The target is a DUF6894 domain-containing protein from Sphingomonas, possibly a single domain of it: MPRFDIHIDDGELTGSGVGCTFPDMDAAVAATVHAASLKAEERALCGHRAQRLVCEVLEHGTKNRRHFDVVLRASIP

The starting design is a 75-residue minibinder: SRRARRRLDIAEILAIAAMSRDERLEFLVERYLSSLKGPPTPEQERQARSDAERLMEASKNLPSPDSPRLEFILN

A model of the two together, with the target as the first chain:
């Protein structure tokens, strides 16, 4: 039962969760993508036209990590 | 440093990841309508729901982990 640390940073909000249990790194990353994309969707509906959420997932007690961005662009100037 | 400090705790991350499609849609619509000044009109609600549905469809198949991208045009 691996545990993970999750970080989401959009430049104004920093979210973090420590000790999340997932079956594997792929599951932890998928959950992180879903959370980050919801935050991006929420902000897009409120008028934020370009967003980049920097995400990191670390497997606890190891050096295994994933670093990725969730990027949303709206074309409204 | 330019970082703002707010926390999205682990319970929120897990709750968001576990939302059904309908729960996600209602969350998005409610958050947008709550941001408006004054009561929403029926047209505002219909538009918000339509936009949220398009955003969710665009994000439905985000690839795993290298720099996944979601692109949506919101007018």
């Amino acid at each position: 039962m691996p545990r993970f640390d999750i970080h989401i940073d959009d430049g104004e909000l920093t979210g973090s969760g420590v000790g999340c249990t997932f079956p594997d790194m792929d599951a932890a990353v998928a959950a992180t993508v879903h959370a980050a994309s919801l935050k991006a969707e929420e902000r897009a509906l409120c008028g934020h036209r370009a967003q980049r959420l920097v995400c990191e997932v670390l497997e606890h007690g190891t050096k295994n990590r994933r670093h990725f961005d969730v990027v949303l662009r709206a074309s409204i100037p | 440093s330019r970082r703002a400090r707010r926390r999205l705790d682990i319970a929120e991350i897990l709750a968001i990841a576990a939302m059904s499609r309908d729960e996600r849609l209602e969350f998005l619509v409610e958050r947008y309508l709550s941001s408006l000044k004054g009561p929403p009109t029926p047209e505002q609600e219909r538009q918000a729901r339509s936009d949220a549905e398009r955003l969710m469809e665009a994000s439905k198949n985000l690839p795993s982990p290298d720099s996944p991208r979601l692109e949506f045009i919101l007018n």

The site spans a target helix, roughly D26 to C46, and neighboring strands. The binder's helices cover target L38, E41, E42 and L45, its N-terminal region lies near target I8 and G15, and its C-terminal strand pairs with target V71 and R73.

Every structure here, and every gain, loss or tie, is computed rather than measured. Each candidate is made from the incumbent, the best design so far, and compared with it.

## Candidate 1

Replacing P with G at position 63 and L with V at position 74 increases predicted affinity. Binder L74 rests against target I76, whereas V74 makes backbone hydrogen bonds with target R73 and S75. Valine's preference for strands may extend the pairing, although binder G63, which grazes target V33, could also contribute. Both replacements carry forward.

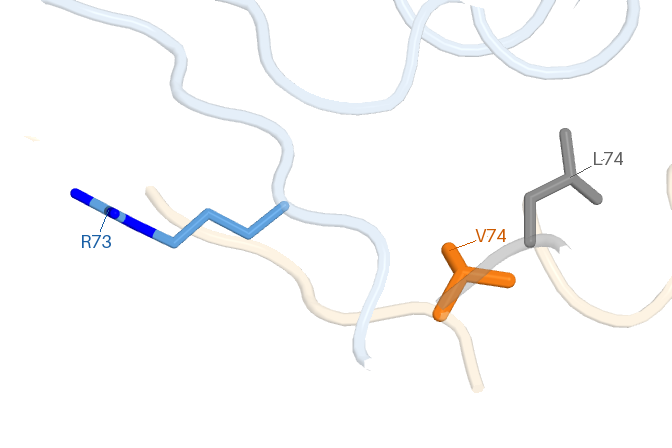
L to V at position 74 near target R73, with the old side chain gray, the new orange and the target blue. These views use one predicted model apiece and draw its polar contacts as dashes; the discussion ignores those that don't recur across predictions.

## Candidate 2

With R to A at position 69 and V to L at position 74, the design underperforms in silico. Alanine barely reaches target V71, which arginine covered, and leucine contacts target A74 but forfeits the backbone bonds to target R73 and S75. Binder E71 also loses its salt bridge to target R73, suggesting a loosened strand.

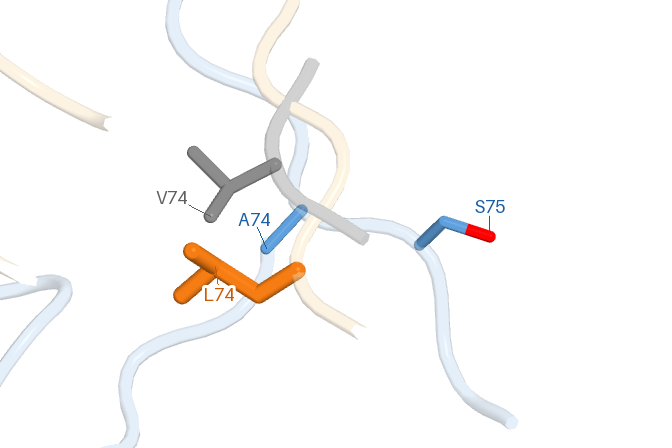
V to L at position 74, beside target A74 and S75.

## Candidate 3

L to E at position 62 and L to M at position 70 decrease predicted affinity. Glutamate abandons target V33. Methionine preserves the strand's backbone bonds but no longer contacts target F68 and V70. Poorer coverage of this hydrophobic patch is a likely cause.

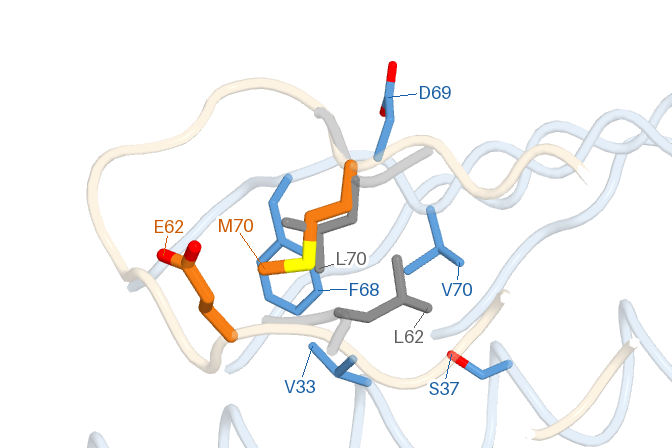
L to M at position 70 and L to E at position 62, with target V33, F68 and V70.

## Candidate 4

The pairing of L to I at position 28 with E to K at position 71 is inferior by the score. Isoleucine keeps leucine's partners on the target helix. Lysine, however, removes the salt bridge to target R73, and binder L70 loses target F68. Charge reversal is a plausible cause, though not an isolated one.

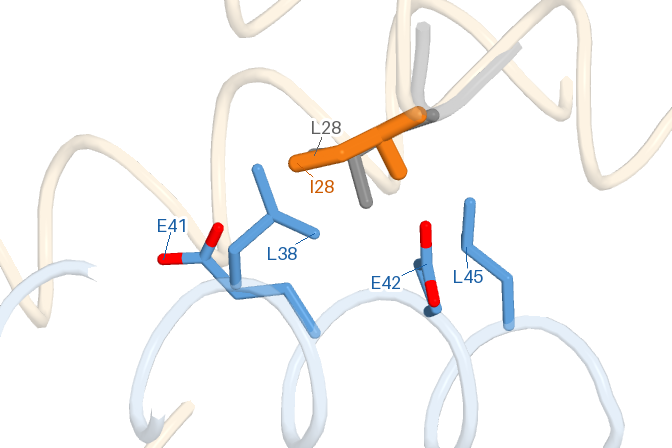
L to I at position 28, against target L38, E41, E42 and L45.

## Candidate 5

G to H at position 63 and F to L at position 72 leave predicted affinity about the same. Histidine only brushes target H34. Leucine gives up packing against target E41 and V71 but retains target L72 and the backbone bonds, which may suffice. The incumbent stays.

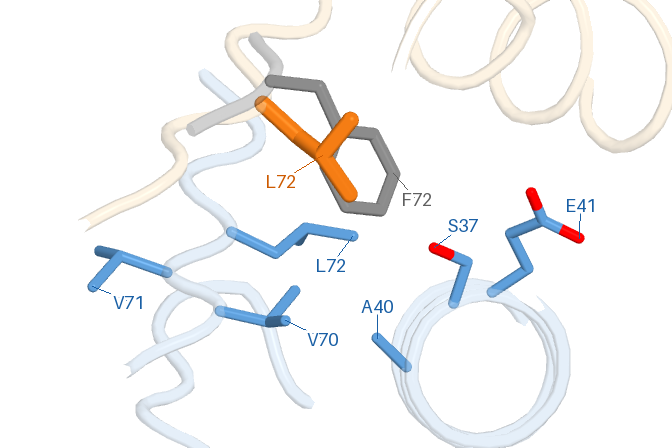
F to L at position 72, near target E41, V71 and L72.

## Candidate 6

A design with R to Y at position 6 and A to V at position 52 is predicted to bind far worse. In the incumbent, binder R6 lies against target L13, and binder A52 scarcely meets target L45. The candidate has no reliable modelled placement, so contacts cannot explain the drop.

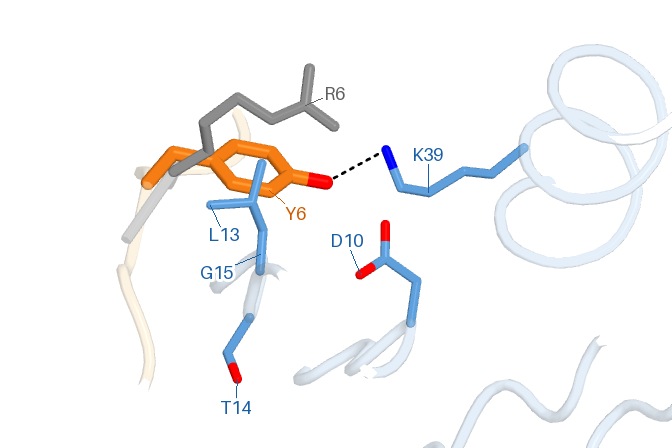
R to Y at position 6, near target D10, L13 and K39.

## Candidate 7

After L to Q at position 8 and N to F at position 75, predicted affinity decreases. Binder L8 packs against target I8 and G15 and bonds to the backbone of target S16; polar glutamine holds none of these. Phenylalanine reaches target P77 and the binder shifts, but the new contacts apparently cannot offset the losses.

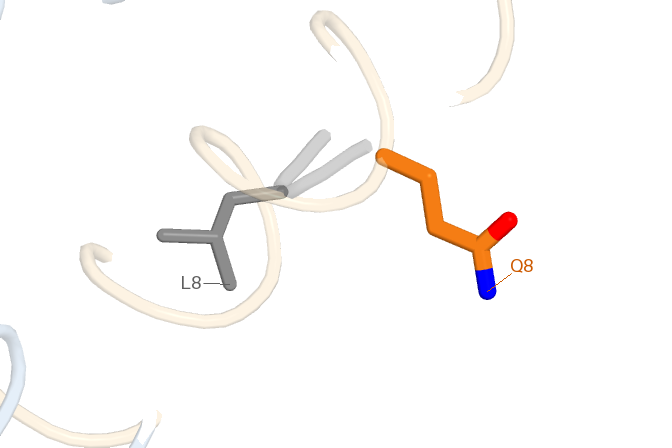
L to Q at position 8 of the binder.

## Candidate 8

R to L at position 24 with I to R at position 73 underperforms severely in silico. Binder R24 hydrogen-bonds to target H34 and S37 and forms a salt bridge with target E41, which leucine's side chain cannot do. The new arginine replaces a marginal contact near target R73 and might be repelled. With no trustworthy complex predicted, both explanations are tentative.

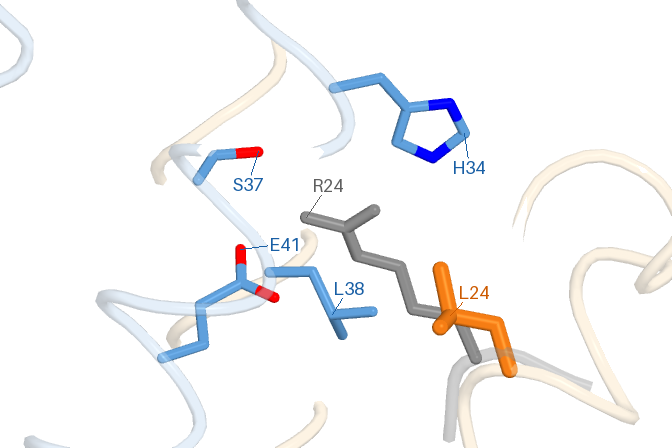
R to L at position 24, overlaid on the incumbent's pose beside target H34, S37 and E41.

## Candidate 9

Combining A to D at position 48 and P to M at position 68 sharply decreases predicted affinity. Aspartate introduces charge where alanine skirted hydrophobic target L45, while methionine may loosen a loop whose backbone bonded to target D69. The binding geometry is too uncertain to check either idea.

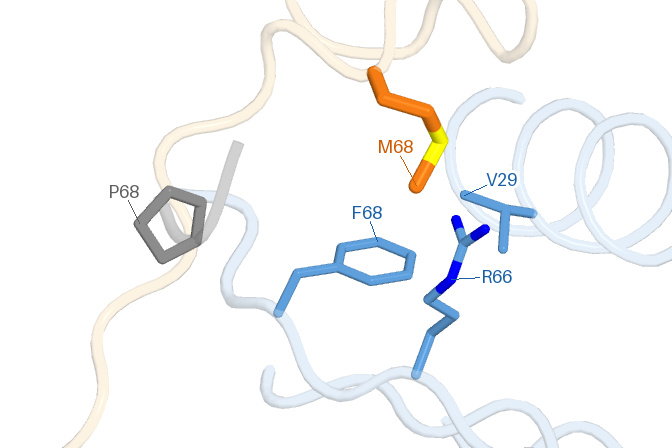
P to M at position 68, overlaid on the incumbent's pose near target V29, R66 and F68.

## Candidate 10

M to I at position 19 and S to F at position 67 give a design inferior by the score. Isoleucine loses methionine's contact with target L38. Phenylalanine merely exchanges a glancing contact with target F68 for one with target H67, so its bulk seems to offer little compensation.

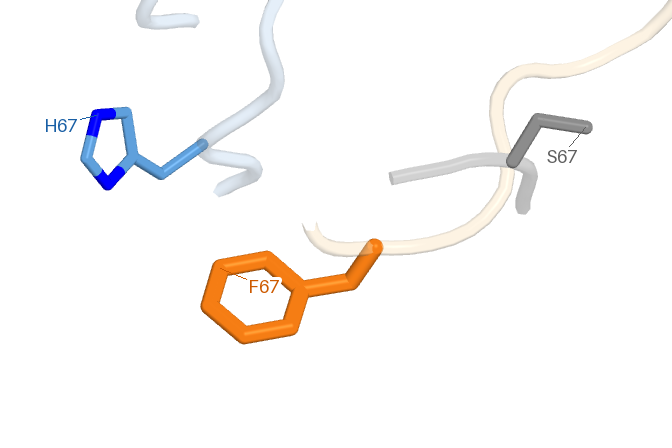
S to F at position 67, beside target H67.

## Candidate 11

With D to R at position 9 and R to D at position 24, the design is predicted to bind far worse. No dependable docking emerges. Binder D9 was peripheral, near target S16 and G17, whereas R24 paired with target E41, which aspartate would probably repel. This echoes candidate 8, though neither isolates position 24.

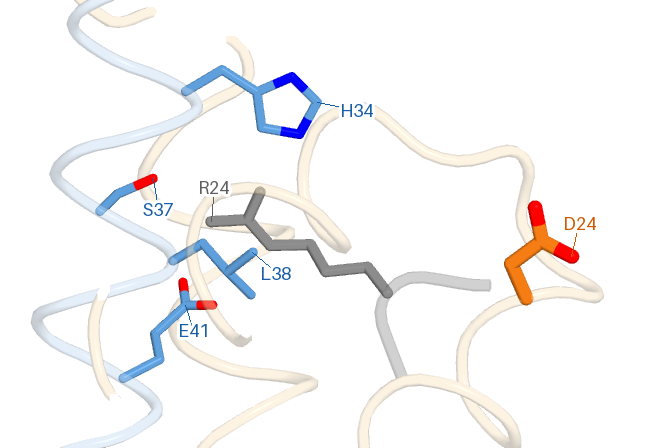
R to D at position 24, overlaid on the incumbent's pose beside target H34, S37 and E41.

## Candidate 12

L to I at position 55 together with M to L at position 56 underperforms in silico. Position 55 still meets target E41, A44 and L45, and position 56 remains marginal, so contacts do not explain the result. Isoleucine's β-branching may suit this binder helix less well.

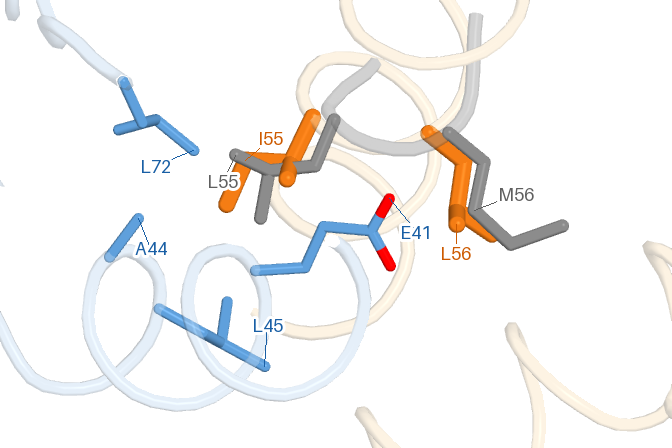
L to I at position 55 and M to L at position 56, near target E41, A44 and L45.

## Candidate 13

I to L at position 13 and L to Y at position 70 greatly increase predicted affinity. Position 13 trades target I6 for A35 and K39 on the target helix. Tyrosine keeps target V33, F68 and V70, perhaps covering them better with its ring, although the backbone bond to target D69 disappears.

The binder also shifts, bringing its L8 against target D10 and L13 and into backbone pairing with target T14. The gain may reflect this overall fit and cannot be assigned to either replacement alone. Both enter the incumbent.

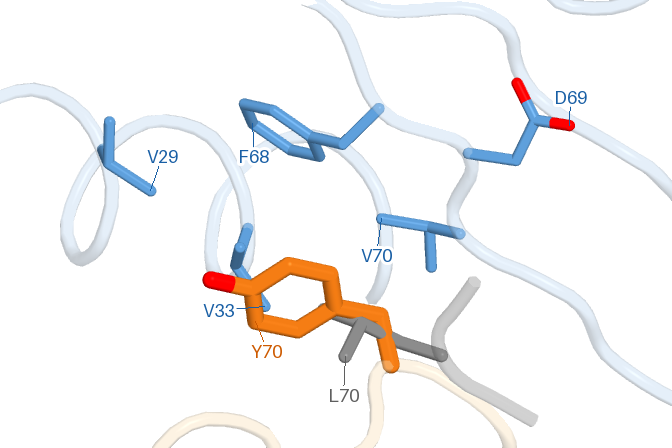
L to Y at position 70, against target V33, F68 and V70.

## Candidate 14

The candidate with I to V at position 10 and E to R at position 71 roughly ties by the score. Valine keeps isoleucine's contacts with target I6, I8 and G15 through G17. Arginine loses the salt bridge to target R73, while binder L13 gains target L38. The bridge may be dispensable here, or its loss offset. Neither replacement is retained.

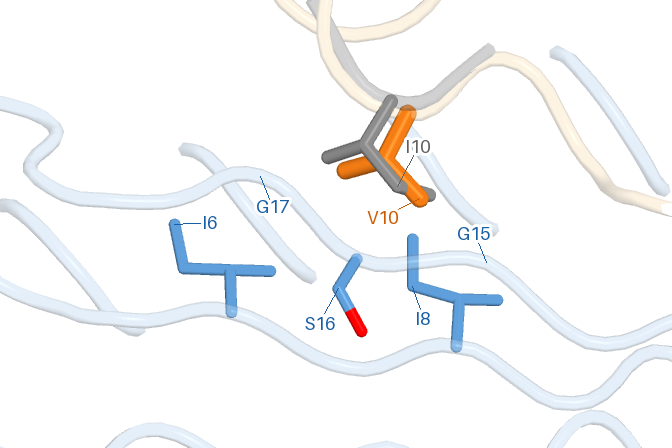
I to V at position 10, beside target I6, I8 and G15 through G17.

## Candidate 15

L to Y at position 14 plus Y to N at position 70 is far inferior by the score. Position 14 leaves target I6, A31 and A35 for target F22 and the backbone of target T21. Small, polar asparagine stays paired with target V71 but loses target V33 and F68. Hydrophobic packing probably suffers in both regions.

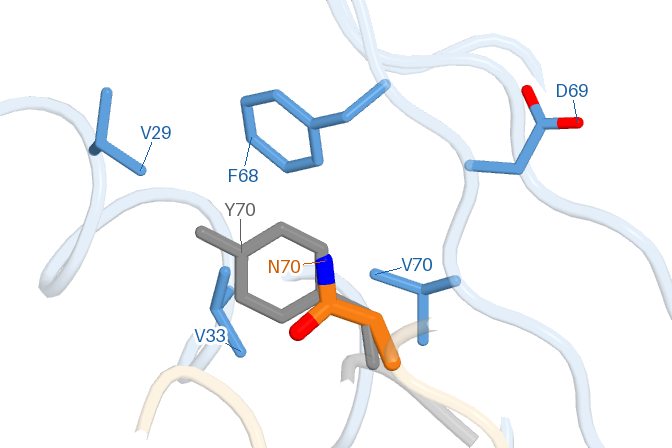
Y to N at position 70, near target V33, F68 and V70.

## Candidate 16

Carrying I to V at position 10 and P to E at position 68, this design outperforms the incumbent in silico. Valine again preserves its contacts. Binder P68 no longer had a steady partner, whereas E68 makes a backbone bond with target D69, as does binder Y70. Removing proline's constraint may improve strand pairing, though valine could share the credit. Both replacements are kept.

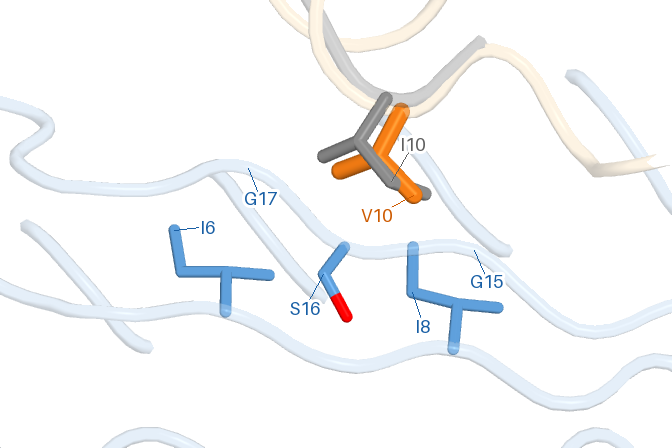
I to V at position 10, with target I6, I8 and G15 through G17.

## Candidate 17

Following L to N at position 62 and R to Y at position 69, predicted affinity decreases. Asparagine retains target V33 and swaps a hydrogen bond with target H34 for one with target S37. Tyrosine retains target V71 and removes a like charge near target R73. These local changes offer no clear explanation, but binder D51 and L55 lose target I76, which may matter.

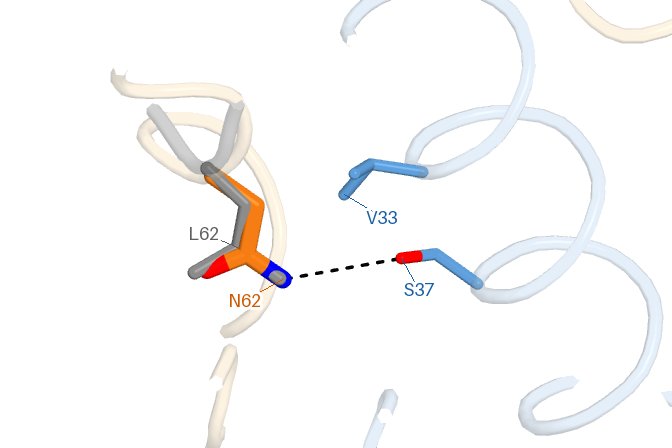
L to N at position 62, beside target V33 and S37.

## Candidate 18

L to G at position 28 and F to W at position 72 yield a design predicted to bind far worse. Glycine loses leucine's packing against target L38, E41 and E42 and may destabilize the binder helix. Tryptophan stays paired and reaches target A40 and V70 while losing target E41; its own effect cannot be separated.

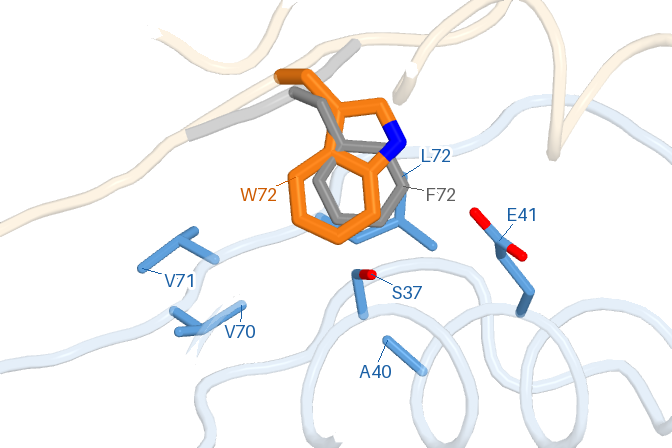
F to W at position 72, among target S37, A40, V70 and L72.

## The resulting design

Candidate 16 is the best overall, predicted to bind far better than the start, with a confidently modelled interface. It combines the replacements of candidates 1, 13 and 16: SRRARRRLDVAELLAIAAMSRDERLEFLVERYLSSLKGPPTPEQERQARSDAERLMEASKNLGSPDSERYEFIVN

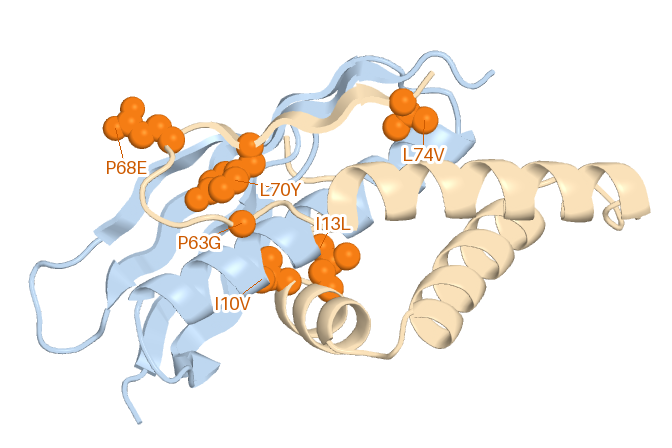
The final complex, with the target pale blue, the binder pale orange and the replaced side chains as orange spheres.

The predictions favor a binder that covers the target helix while pairing with the target strand from D69 to S75. Along that strand, they favor binder E68 for its backbone bond, aromatic Y70 against target V33 and F68, a hydrophobic residue at 72 and valine at 74. Elsewhere, nonpolar side chains carry much of the interface: binder L8 and V10 on the target's N-terminal strands, and binder L13, L14, L28, L55 and L62 on its helix. Binder R24 appears worth retaining, although it is not among the final steady contacts.

Because replacements come in pairs, these individual preferences remain inferences. The predictions disfavor designs with glutamine at 8, glutamate or asparagine at 62, asparagine at 70, glycine at 28, or isoleucine in place of the helical leucines. They generally reward additional backbone pairing when hydrophobic coverage is preserved.